User: The target is an ABM domain-containing protein from Bacillales.

Target sequence: MIIIHAFLKVEPIHRNEFLEQAKKVTMPSQEEEGNISYQFFEDPEQPNEFVFIEKWKDQAAITYHEQTSHFKTFVSNVPGLLREPLHVELFEAAARQ

Starting nanobody: EVQLVESGGGVVQPGGSLRLSCAASGFTRGPYEGYWYRQAAGIERELIASISYYGIKEYADSVKGRFTISRDNSENTMYLQMNSLRAEDTGLYYCVKEYLPDDDEEEEEDFEHWGQGTLVTVSS

The two are predicted to dock like this:
């Protein structure tokens, strides 16, 4: 299992546009066979700072995801909405529960 | 025109280290897939390291544990850290960046951009 955290700091003027893009990518990503979970959250203490928390079965699932139109649309449209470049963390993990 | 500029090559002794850099002219943002290739004299280019849009790293067996690909999102610069260099690592090193097309601008037929290469020579 691979866990991805993608941190995004959104320009306030672009908030609604970002939320539209984030919602558009979420459900198609959840429908991918290799996806375990795919959600995004906002920091309640830091408005317009978001994290996507993603769990994928393996690297092949992520490689497939990176080739999808919904992923390509998101990564094409979203960088221009951010105050700084997005930050991604990856972990190889096994669930303990 | 997009131009990639590799730097950091040079002459080094076996067991030494070098850090290669790959900068893009005219690009300040946007995700890409990154690659490092090397070409020794008389041999076809070899893919030695890659980094995906998410930052997933893959390496050729010949360099695993010695080389590390990375990038600096704020500078749009990609790196190859080469440690424990060997004579067989001698060659011309190329960076490649593959950017996503802009659907609003045009149909991109070739998103792959190559640098001119930087020479690494490992000799005693």
């Amino acid at each position: 299992m691979i866990i991805i955290h993608a941190f995004l700091k959104v320009e306030p003027i672009h908030r609604n546009e970002f939320l539209e893009q984030a919602k558009k990518v979420t459900m198609p990503s959840q429908e991918e066979e290799g996806n375990i979970s795919y959600q995004f959250f906002e920091d309640p203490e830091q408005p317009n700072e978001f994290v996507f928390i993603e769990k994928w079965k393996d690297q092949a699932a992520i490689t497939y995801h990176e080739q999808t139109s919904h992923f390509k649309t998101f990564v094409s449209n979203v960088p221009g909405l951010l105050r700084e470049p997005l930050h991604v963390e990856l972990f190889e993990a096994a669930a303990r529960q | 025109e997009v131009q990639l500029v590799e730097s950091g090559g040079g002459v080094v002794q076996p067991g030494g280290s070098l850090r290669l850099s790959c900068a893009a002219s005219g690009f300040t943002r946007g995700p890409y897939e990154g690659y490092w290739y090397r070409q020794a004299a008389g041999i076809e280019r070899e893919l030695i390291a890659s980094i995906s849009y998410y930052g997933i790293k893959e390496y050729a067996d010949s360099v695993k544990g010695r080389f590390t690909i990375s990038r600096d999102n704020s500078e749009n610069t990609m790196y190859l850290q080469m440690n424990s260099l060997r004579a067989e690592d001698t060659g011309l090193y190329y960076c490649v960046k593959e950017y996503l097309p802009d659907d609003d601008e045009e149909e991109e037929e070739d998103f792959e951009h190559w640098g001119q290469g930087t020479l690494v020579t490992v000799s005693s």

Every structure and binding effect discussed here is predicted by computation, not measured.

Numbering each chain sequentially, what does p.Ser52Gly do in the binder's CDR2?

Expert: Ser52 hydrogen-bonds to the target's Glu66. The mutant is predicted to bind worse than the parent sequence, meaning the best design so far. It has no reliable pose, possibly because glycine lacks the hydroxyl for that bond.

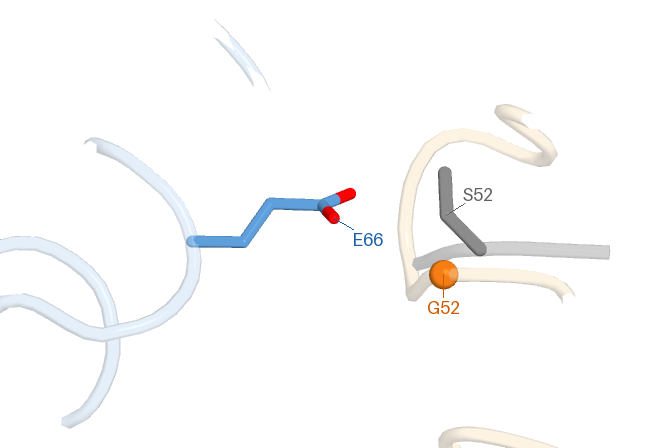
The p.Ser52Gly edit beside target Glu66, with the old side chain gray, the new residue orange and the target blue. These views use one predicted model apiece and draw its polar contacts as dashes; the text goes by what most predictions agree on, which may be fewer bonds.

User: What about p.Tyr53His + p.Gly55Tyr in the same loop?

Expert: Tyr53 rests against target Glu66 and Phe71, with a backbone hydrogen bond to Glu66, while Gly55 grazes target Leu90. This pair scores below the parent sequence. Its placement is uncertain, and either a smaller ring at 53 or added bulk at 55 could be responsible.

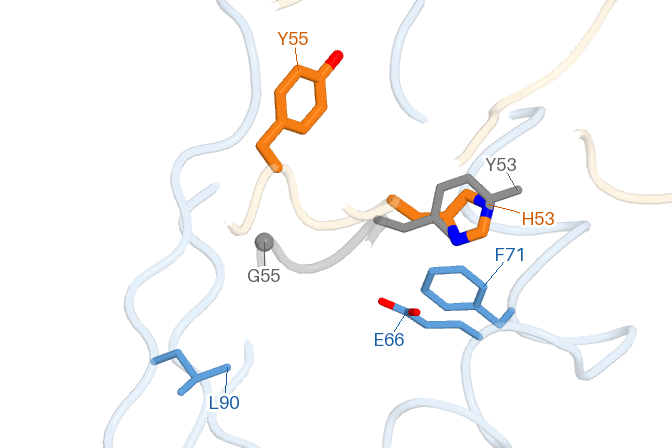
The p.Tyr53His + p.Gly55Tyr edits with target Glu66, Phe71 and Leu90.

User: How does p.Leu100Val fare in CDR3?

Expert: Leu100 lies against Lys72 and Val75 on a target helix. With valine, the nanobody is predicted to bind better, so this becomes the parent sequence. Val100 touches the same residues, suggesting that a shorter hydrophobic side chain fits there more comfortably.

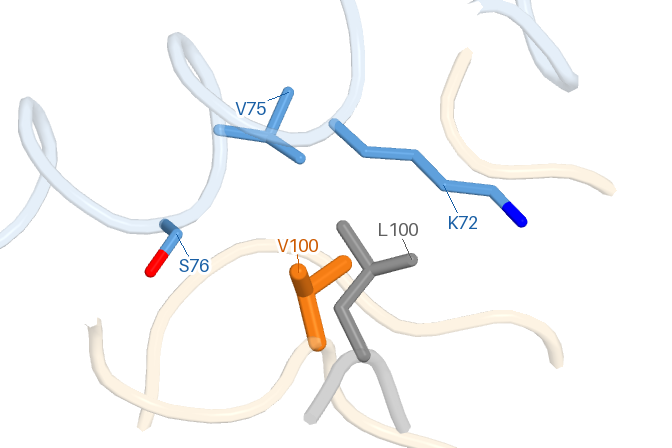
The p.Leu100Val edit with target Lys72, Val75 and Ser76.

User: And p.Tyr53Phe + p.Pro101Phe?

Expert: Tyr53 contacts target Glu66 and Phe71, and Pro101 in CDR3 brushes target Ser76. The mutant scores below the parent sequence, with no dependable pose. Losing proline's rigidity may unsettle CDR3, though the two effects cannot be separated.

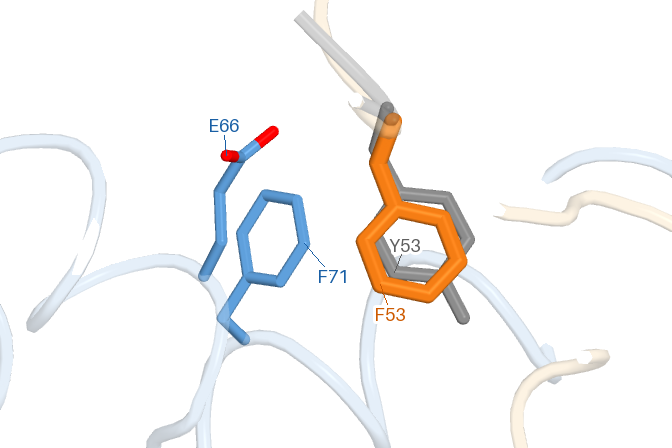
The p.Tyr53Phe edit with target Glu66 and Phe71.

User: What happens with p.Ser52Arg + p.Asp103Glu?

Expert: Ser52 bonds to target Glu66, while Asp103 in CDR3 lightly touches target Ser76 and Asn77. This mutant is predicted to bind far worse, and its position is unresolved. Arginine might attract glutamate, but it may be too large for serine's place; the edit at 103 could also contribute.

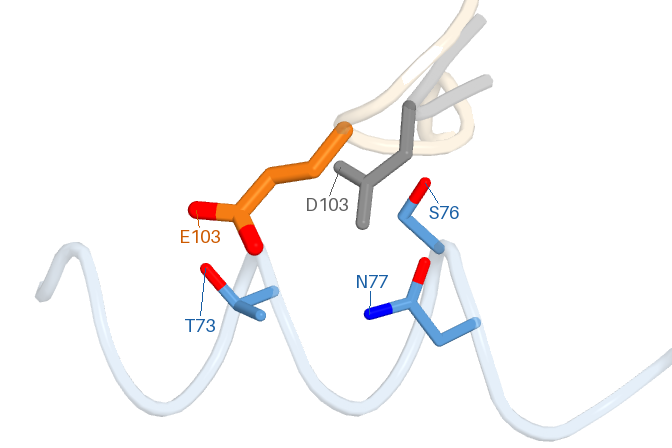
The p.Asp103Glu edit, overlaid on the earlier pose, with target Thr73, Ser76 and Asn77.

User: What does p.Tyr32Ile do in CDR1?

Expert: Tyr32 has no consistent target contact. The mutant scores about level with the parent sequence and is not kept. Ile32 makes no lasting contact either. Binder Tyr53 shifts its packing from target Glu66 to Val75, while binder Pro31 and Glu58 lose target Pro79 and Gln59, respectively.

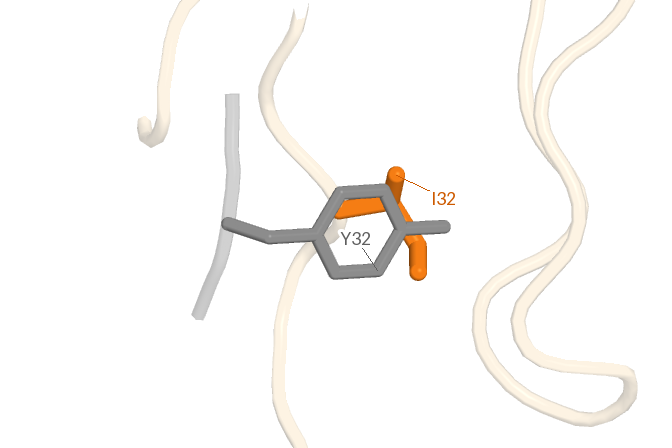
The p.Tyr32Ile edit, with no target residue close enough to draw.

User: How about p.Ser52Gly + p.Tyr53Glu?

Expert: Both old residues hydrogen-bond to target Glu66, and Tyr53 also leans on target Phe71. The result scores far below the parent sequence. No trustworthy pose emerges, plausibly because the edits remove serine's hydroxyl and an aromatic ring while putting negative charge near Glu66.

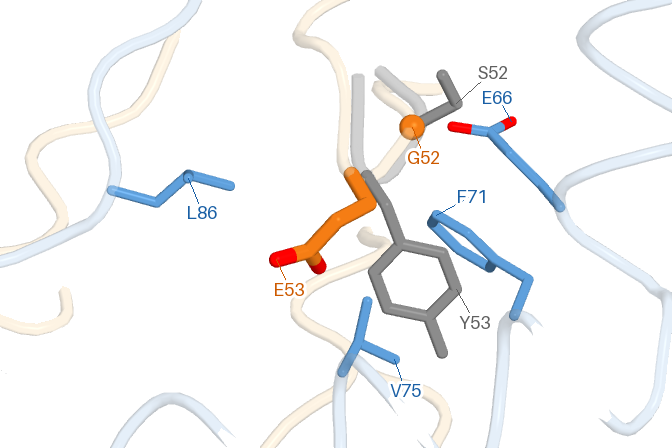
The p.Ser52Gly + p.Tyr53Glu edits with target Glu66, Phe71, Val75 and Leu86.

User: And p.Glu109Ile in CDR3?

Expert: Glu109 has no stable partner on the target. The mutant is predicted to bind worse. Ile109 finds no partner either, and binder Tyr54 gains contact with target Leu90, so the contacts do not explain the decline.

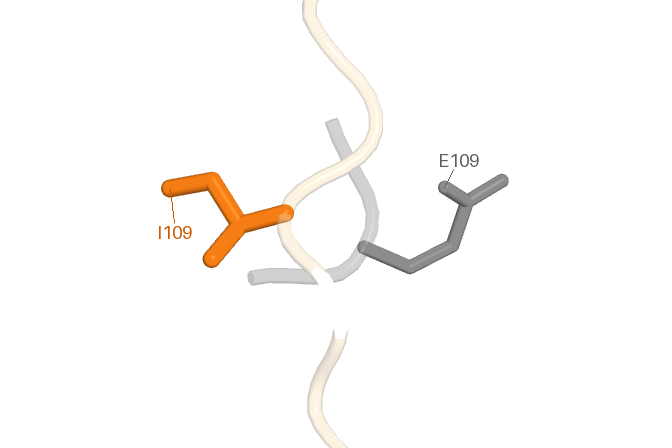
The p.Glu109Ile edit, with no target residue in drawing range.

User: What comes of p.Ser52Asp + p.Tyr54Arg?

Expert: Ser52 bonds to target Glu66. Tyr54 nestles among target Ile4, Glu54, Ile62, His65, Glu66 and Phe71, hydrogen-bonding to Glu54 and His65 and, through backbone, to Glu66. The pair scores far below the parent sequence and cannot be placed reliably. Aspartate probably repels Glu66, and arginine may be a poor substitute for a ring in this partly hydrophobic pocket.

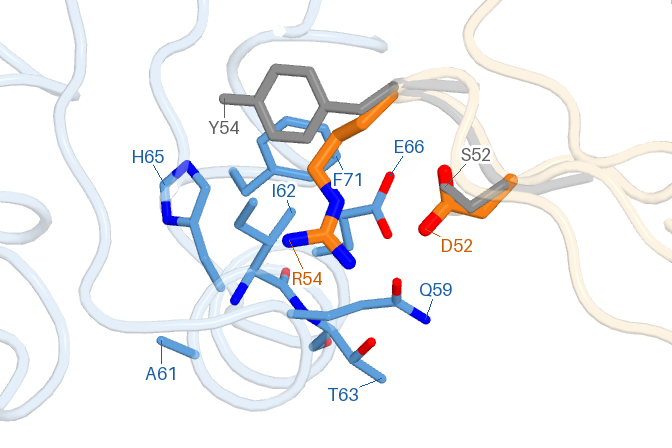
The p.Ser52Asp + p.Tyr54Arg edits, overlaid on the earlier pose, with target residues including Ile62, His65, Glu66 and Phe71.

User: What about p.Ile56Leu in CDR2?

Expert: Ile56 sits against target Gln59, Ile62 and Leu90. Predicted binding is essentially unchanged, and the parent sequence stays. Leucine keeps those contacts, presumably because it is similar in size and hydrophobicity.

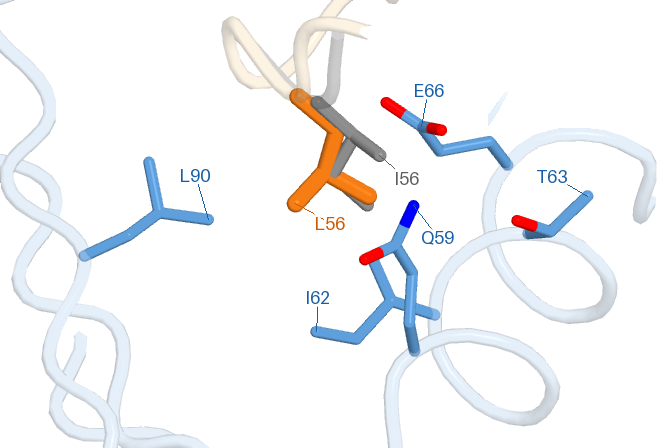
The p.Ile56Leu edit with target residues including Gln59, Ile62 and Leu90.

User: How does p.Gly30Thr + p.Tyr53Phe fare?

Expert: Gly30 in CDR1 has no persistent contact, while Tyr53 meets target Glu66 and Phe71. This mutant scores above the parent sequence and replaces it.

Thr30 now rests on target Pro79. Phe53 keeps the backbone bond to Glu66 and packs against target Phe71, Val75 and Leu86, a nonpolar patch that may suit a ring without a hydroxyl. Binder Tyr32 also settles against target Glu66 and Phe71, bonding to the Glu66 backbone. These gains seem to outweigh binder Pro31, Glu58 and Val100 losing target Pro79, Gln59 and Val75, respectively. Neither edit earns the credit alone, especially as Phe53 scores below the parent sequence when paired with Phe101.

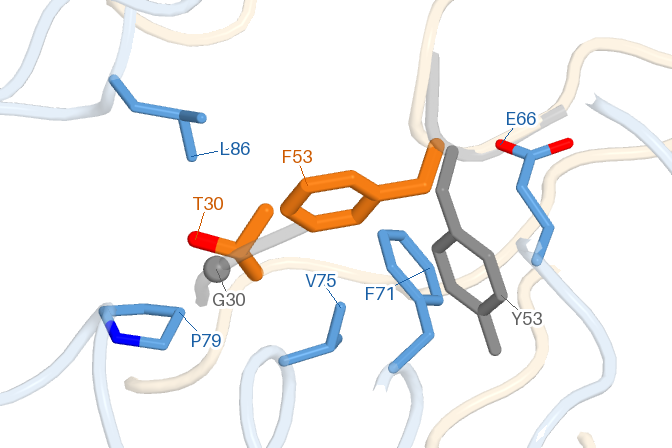
The p.Gly30Thr + p.Tyr53Phe edits with target Glu66, Phe71, Val75, Pro79 and Leu86.

User: What does p.Tyr32Ile do in this background?

Expert: Tyr32 now touches target Glu66, Phe71 and Lys72 and bonds to the Glu66 backbone. The mutant is predicted to bind worse. Ile32 holds none of these contacts, and binder Tyr54 loses its packing on target Glu54 and its bond to His65, although binder Arg29 gains target Pro79, Leu82 and Leu86. Tyr32 apparently matters once it is engaged, which would explain why the same edit is neutral in the earlier background.

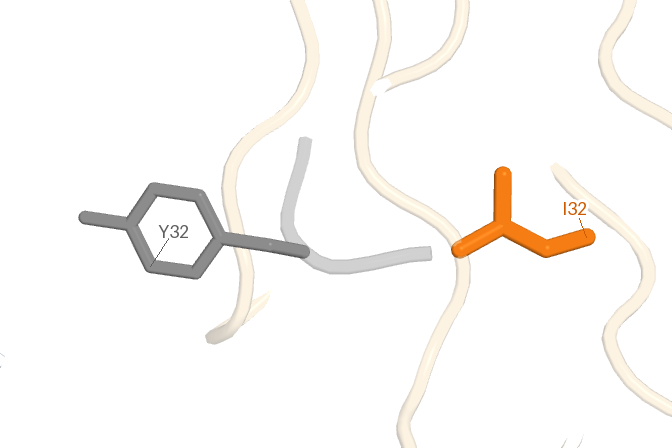
The p.Tyr32Ile edit, with the old binder overlaid on the new pose and no target residue near enough to draw.

User: And p.Ile56Leu on this parent sequence?

Expert: Here Ile56 touches target Gln59 and Ile62. The mutant scores about the same and is set aside. Leu56 also reaches target Leu90, with no evident benefit.

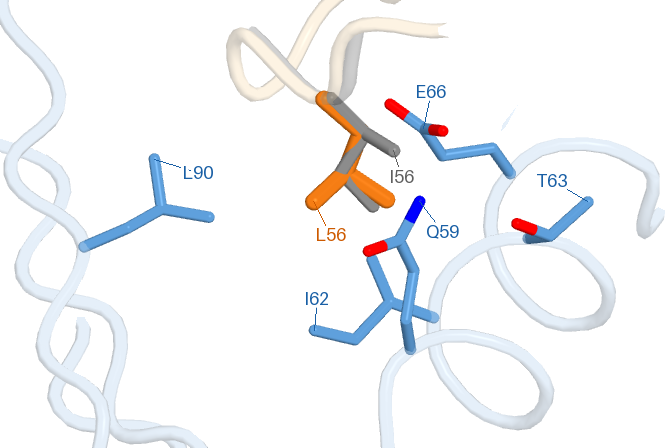
The p.Ile56Leu edit near target Gln59, Ile62, Thr63, Glu66 and Leu90.

User: What about its neighbor, p.Lys57Thr?

Expert: Lys57 makes no regular contact with the target. Predicted binding holds steady, and lysine stays. Thr57 only skims target Gln59, so this position probably contributes little.

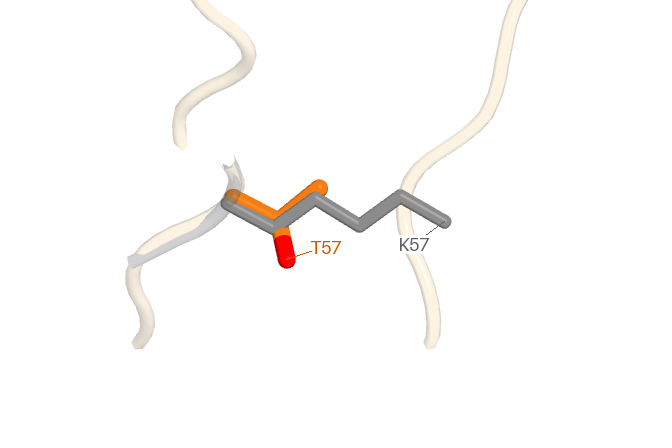
The p.Lys57Thr edit, with no target residue close enough to show.

User: What happens with p.Glu33Lys in CDR1?

Expert: Glu33 has no sustained target contact in the parent sequence. The mutant is predicted to bind better, and the edit is carried forward. Lys33 has no such contact either, so direct contacts do not explain the gain. In the starting design, however, Glu33 lies near target Glu66, so reversing its charge may relieve longer-range repulsion.

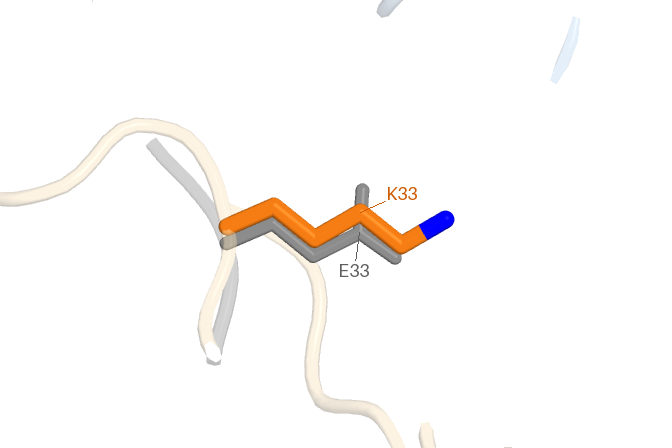
The p.Glu33Lys edit, with no target residue in drawing range.

User: How about p.Glu108Leu + p.Asp110Thr in CDR3?

Expert: Glu108 lacks a steady partner, while Asp110 forms a salt bridge with target Lys72. The pair scores above the parent sequence, and both edits are kept. Leu108 lies against target Ser69, Thr110 only grazes Lys72, and binder Val100 regains target Val75. Added packing and reduced negative charge may outweigh the lost salt bridge, though neither edit is tested alone.

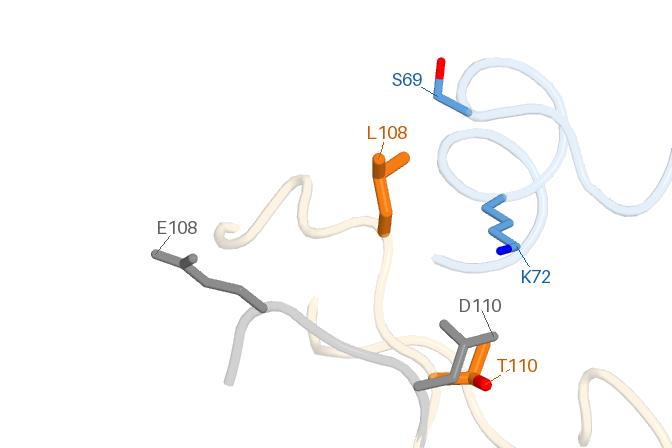
The p.Glu108Leu + p.Asp110Thr edits with target Ser69 and Lys72, the old binder overlaid on the new pose.

User: What does p.Ile56Leu do now?

Expert: Ile56 contacts target Gln59, Ile62 and Leu90. The mutant again scores on a par with the parent sequence, which is retained. Leu56 has the same partners, so the two side chains appear interchangeable.

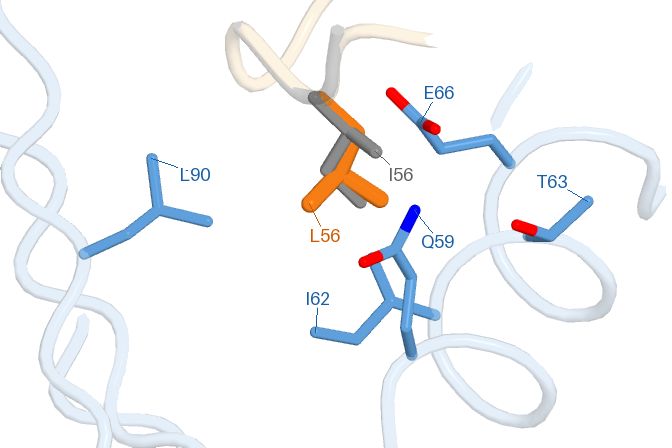
The p.Ile56Leu edit among target residues including Gln59, Ile62 and Leu90.

User: And p.Phe53Met + p.Pro101His?

Expert: Phe53 covers target Phe71, Val75 and Leu86 and has a backbone bond to Glu66; Pro101 has one to target Ser76. This mutant is predicted to bind worse. Met53 keeps the Glu66 bond but packs only against Phe71, and His101 has no stable contact. Losing the broad ring, the rigid proline or both is the likely cause.

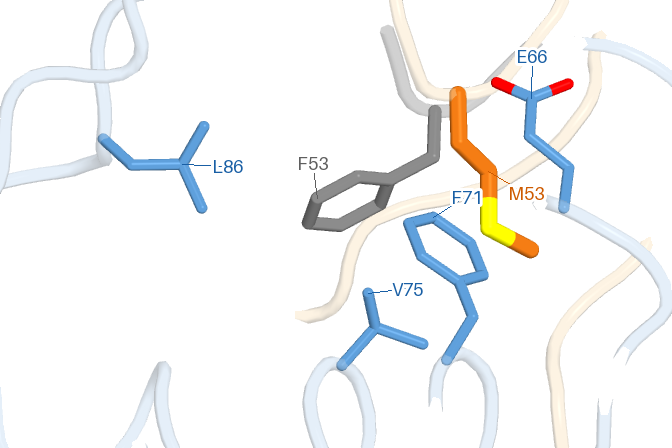
The p.Phe53Met edit with target Glu66, Phe71, Val75 and Leu86.

User: Which design is best overall?

Expert: The best carries p.Gly30Thr + p.Glu33Lys + p.Tyr53Phe + p.Leu100Val + p.Glu108Leu + p.Asp110Thr. It is predicted to bind far better than the starting nanobody, with a confidently modelled interface.

Final sequence: EVQLVESGGGVVQPGGSLRLSCAASGFTRTPYKGYWYRQAAGIERELIASISFYGIKEYADSVKGRFTISRDNSENTMYLQMNSLRAEDTGLYYCVKEYVPDDDEEELETFEHWGQGTLVTVSS

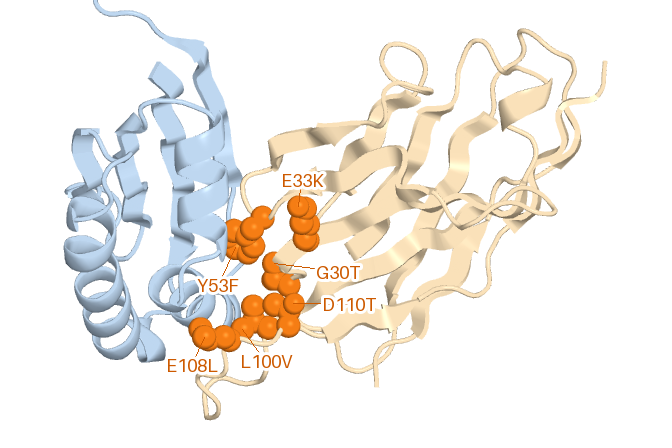
The whole final complex, with the target pale blue, the binder pale orange and side chains that differ from the start as orange spheres.

User: What does this target want from a binder?

Expert: The predictions favor a CDR2 built around target Glu66: a small hydrogen-bonding serine at 52, phenylalanine at 53 against target Phe71, Val75 and Leu86, tyrosine at 54 bonding to target Glu54 and His65, and isoleucine or leucine at 56.

In CDR1, they favor Thr30 on target Pro79, Tyr32 reaching the Glu66 backbone, and lysine over glutamate at 33. In CDR3, they favor compact Val100 on target Lys72 and Val75, Pro101 and Asp103 making backbone bonds to target Ser76, and Leu108 on target Ser69 together with Thr110.

They argue against glycine at 52 and against replacing an engaged Tyr32 with isoleucine. On the evidence of combined edits, they also disfavor charged residues at 52 to 54 and bulky replacements for Pro101. Removing negative charge is not always favored, as p.Glu109Ile shows.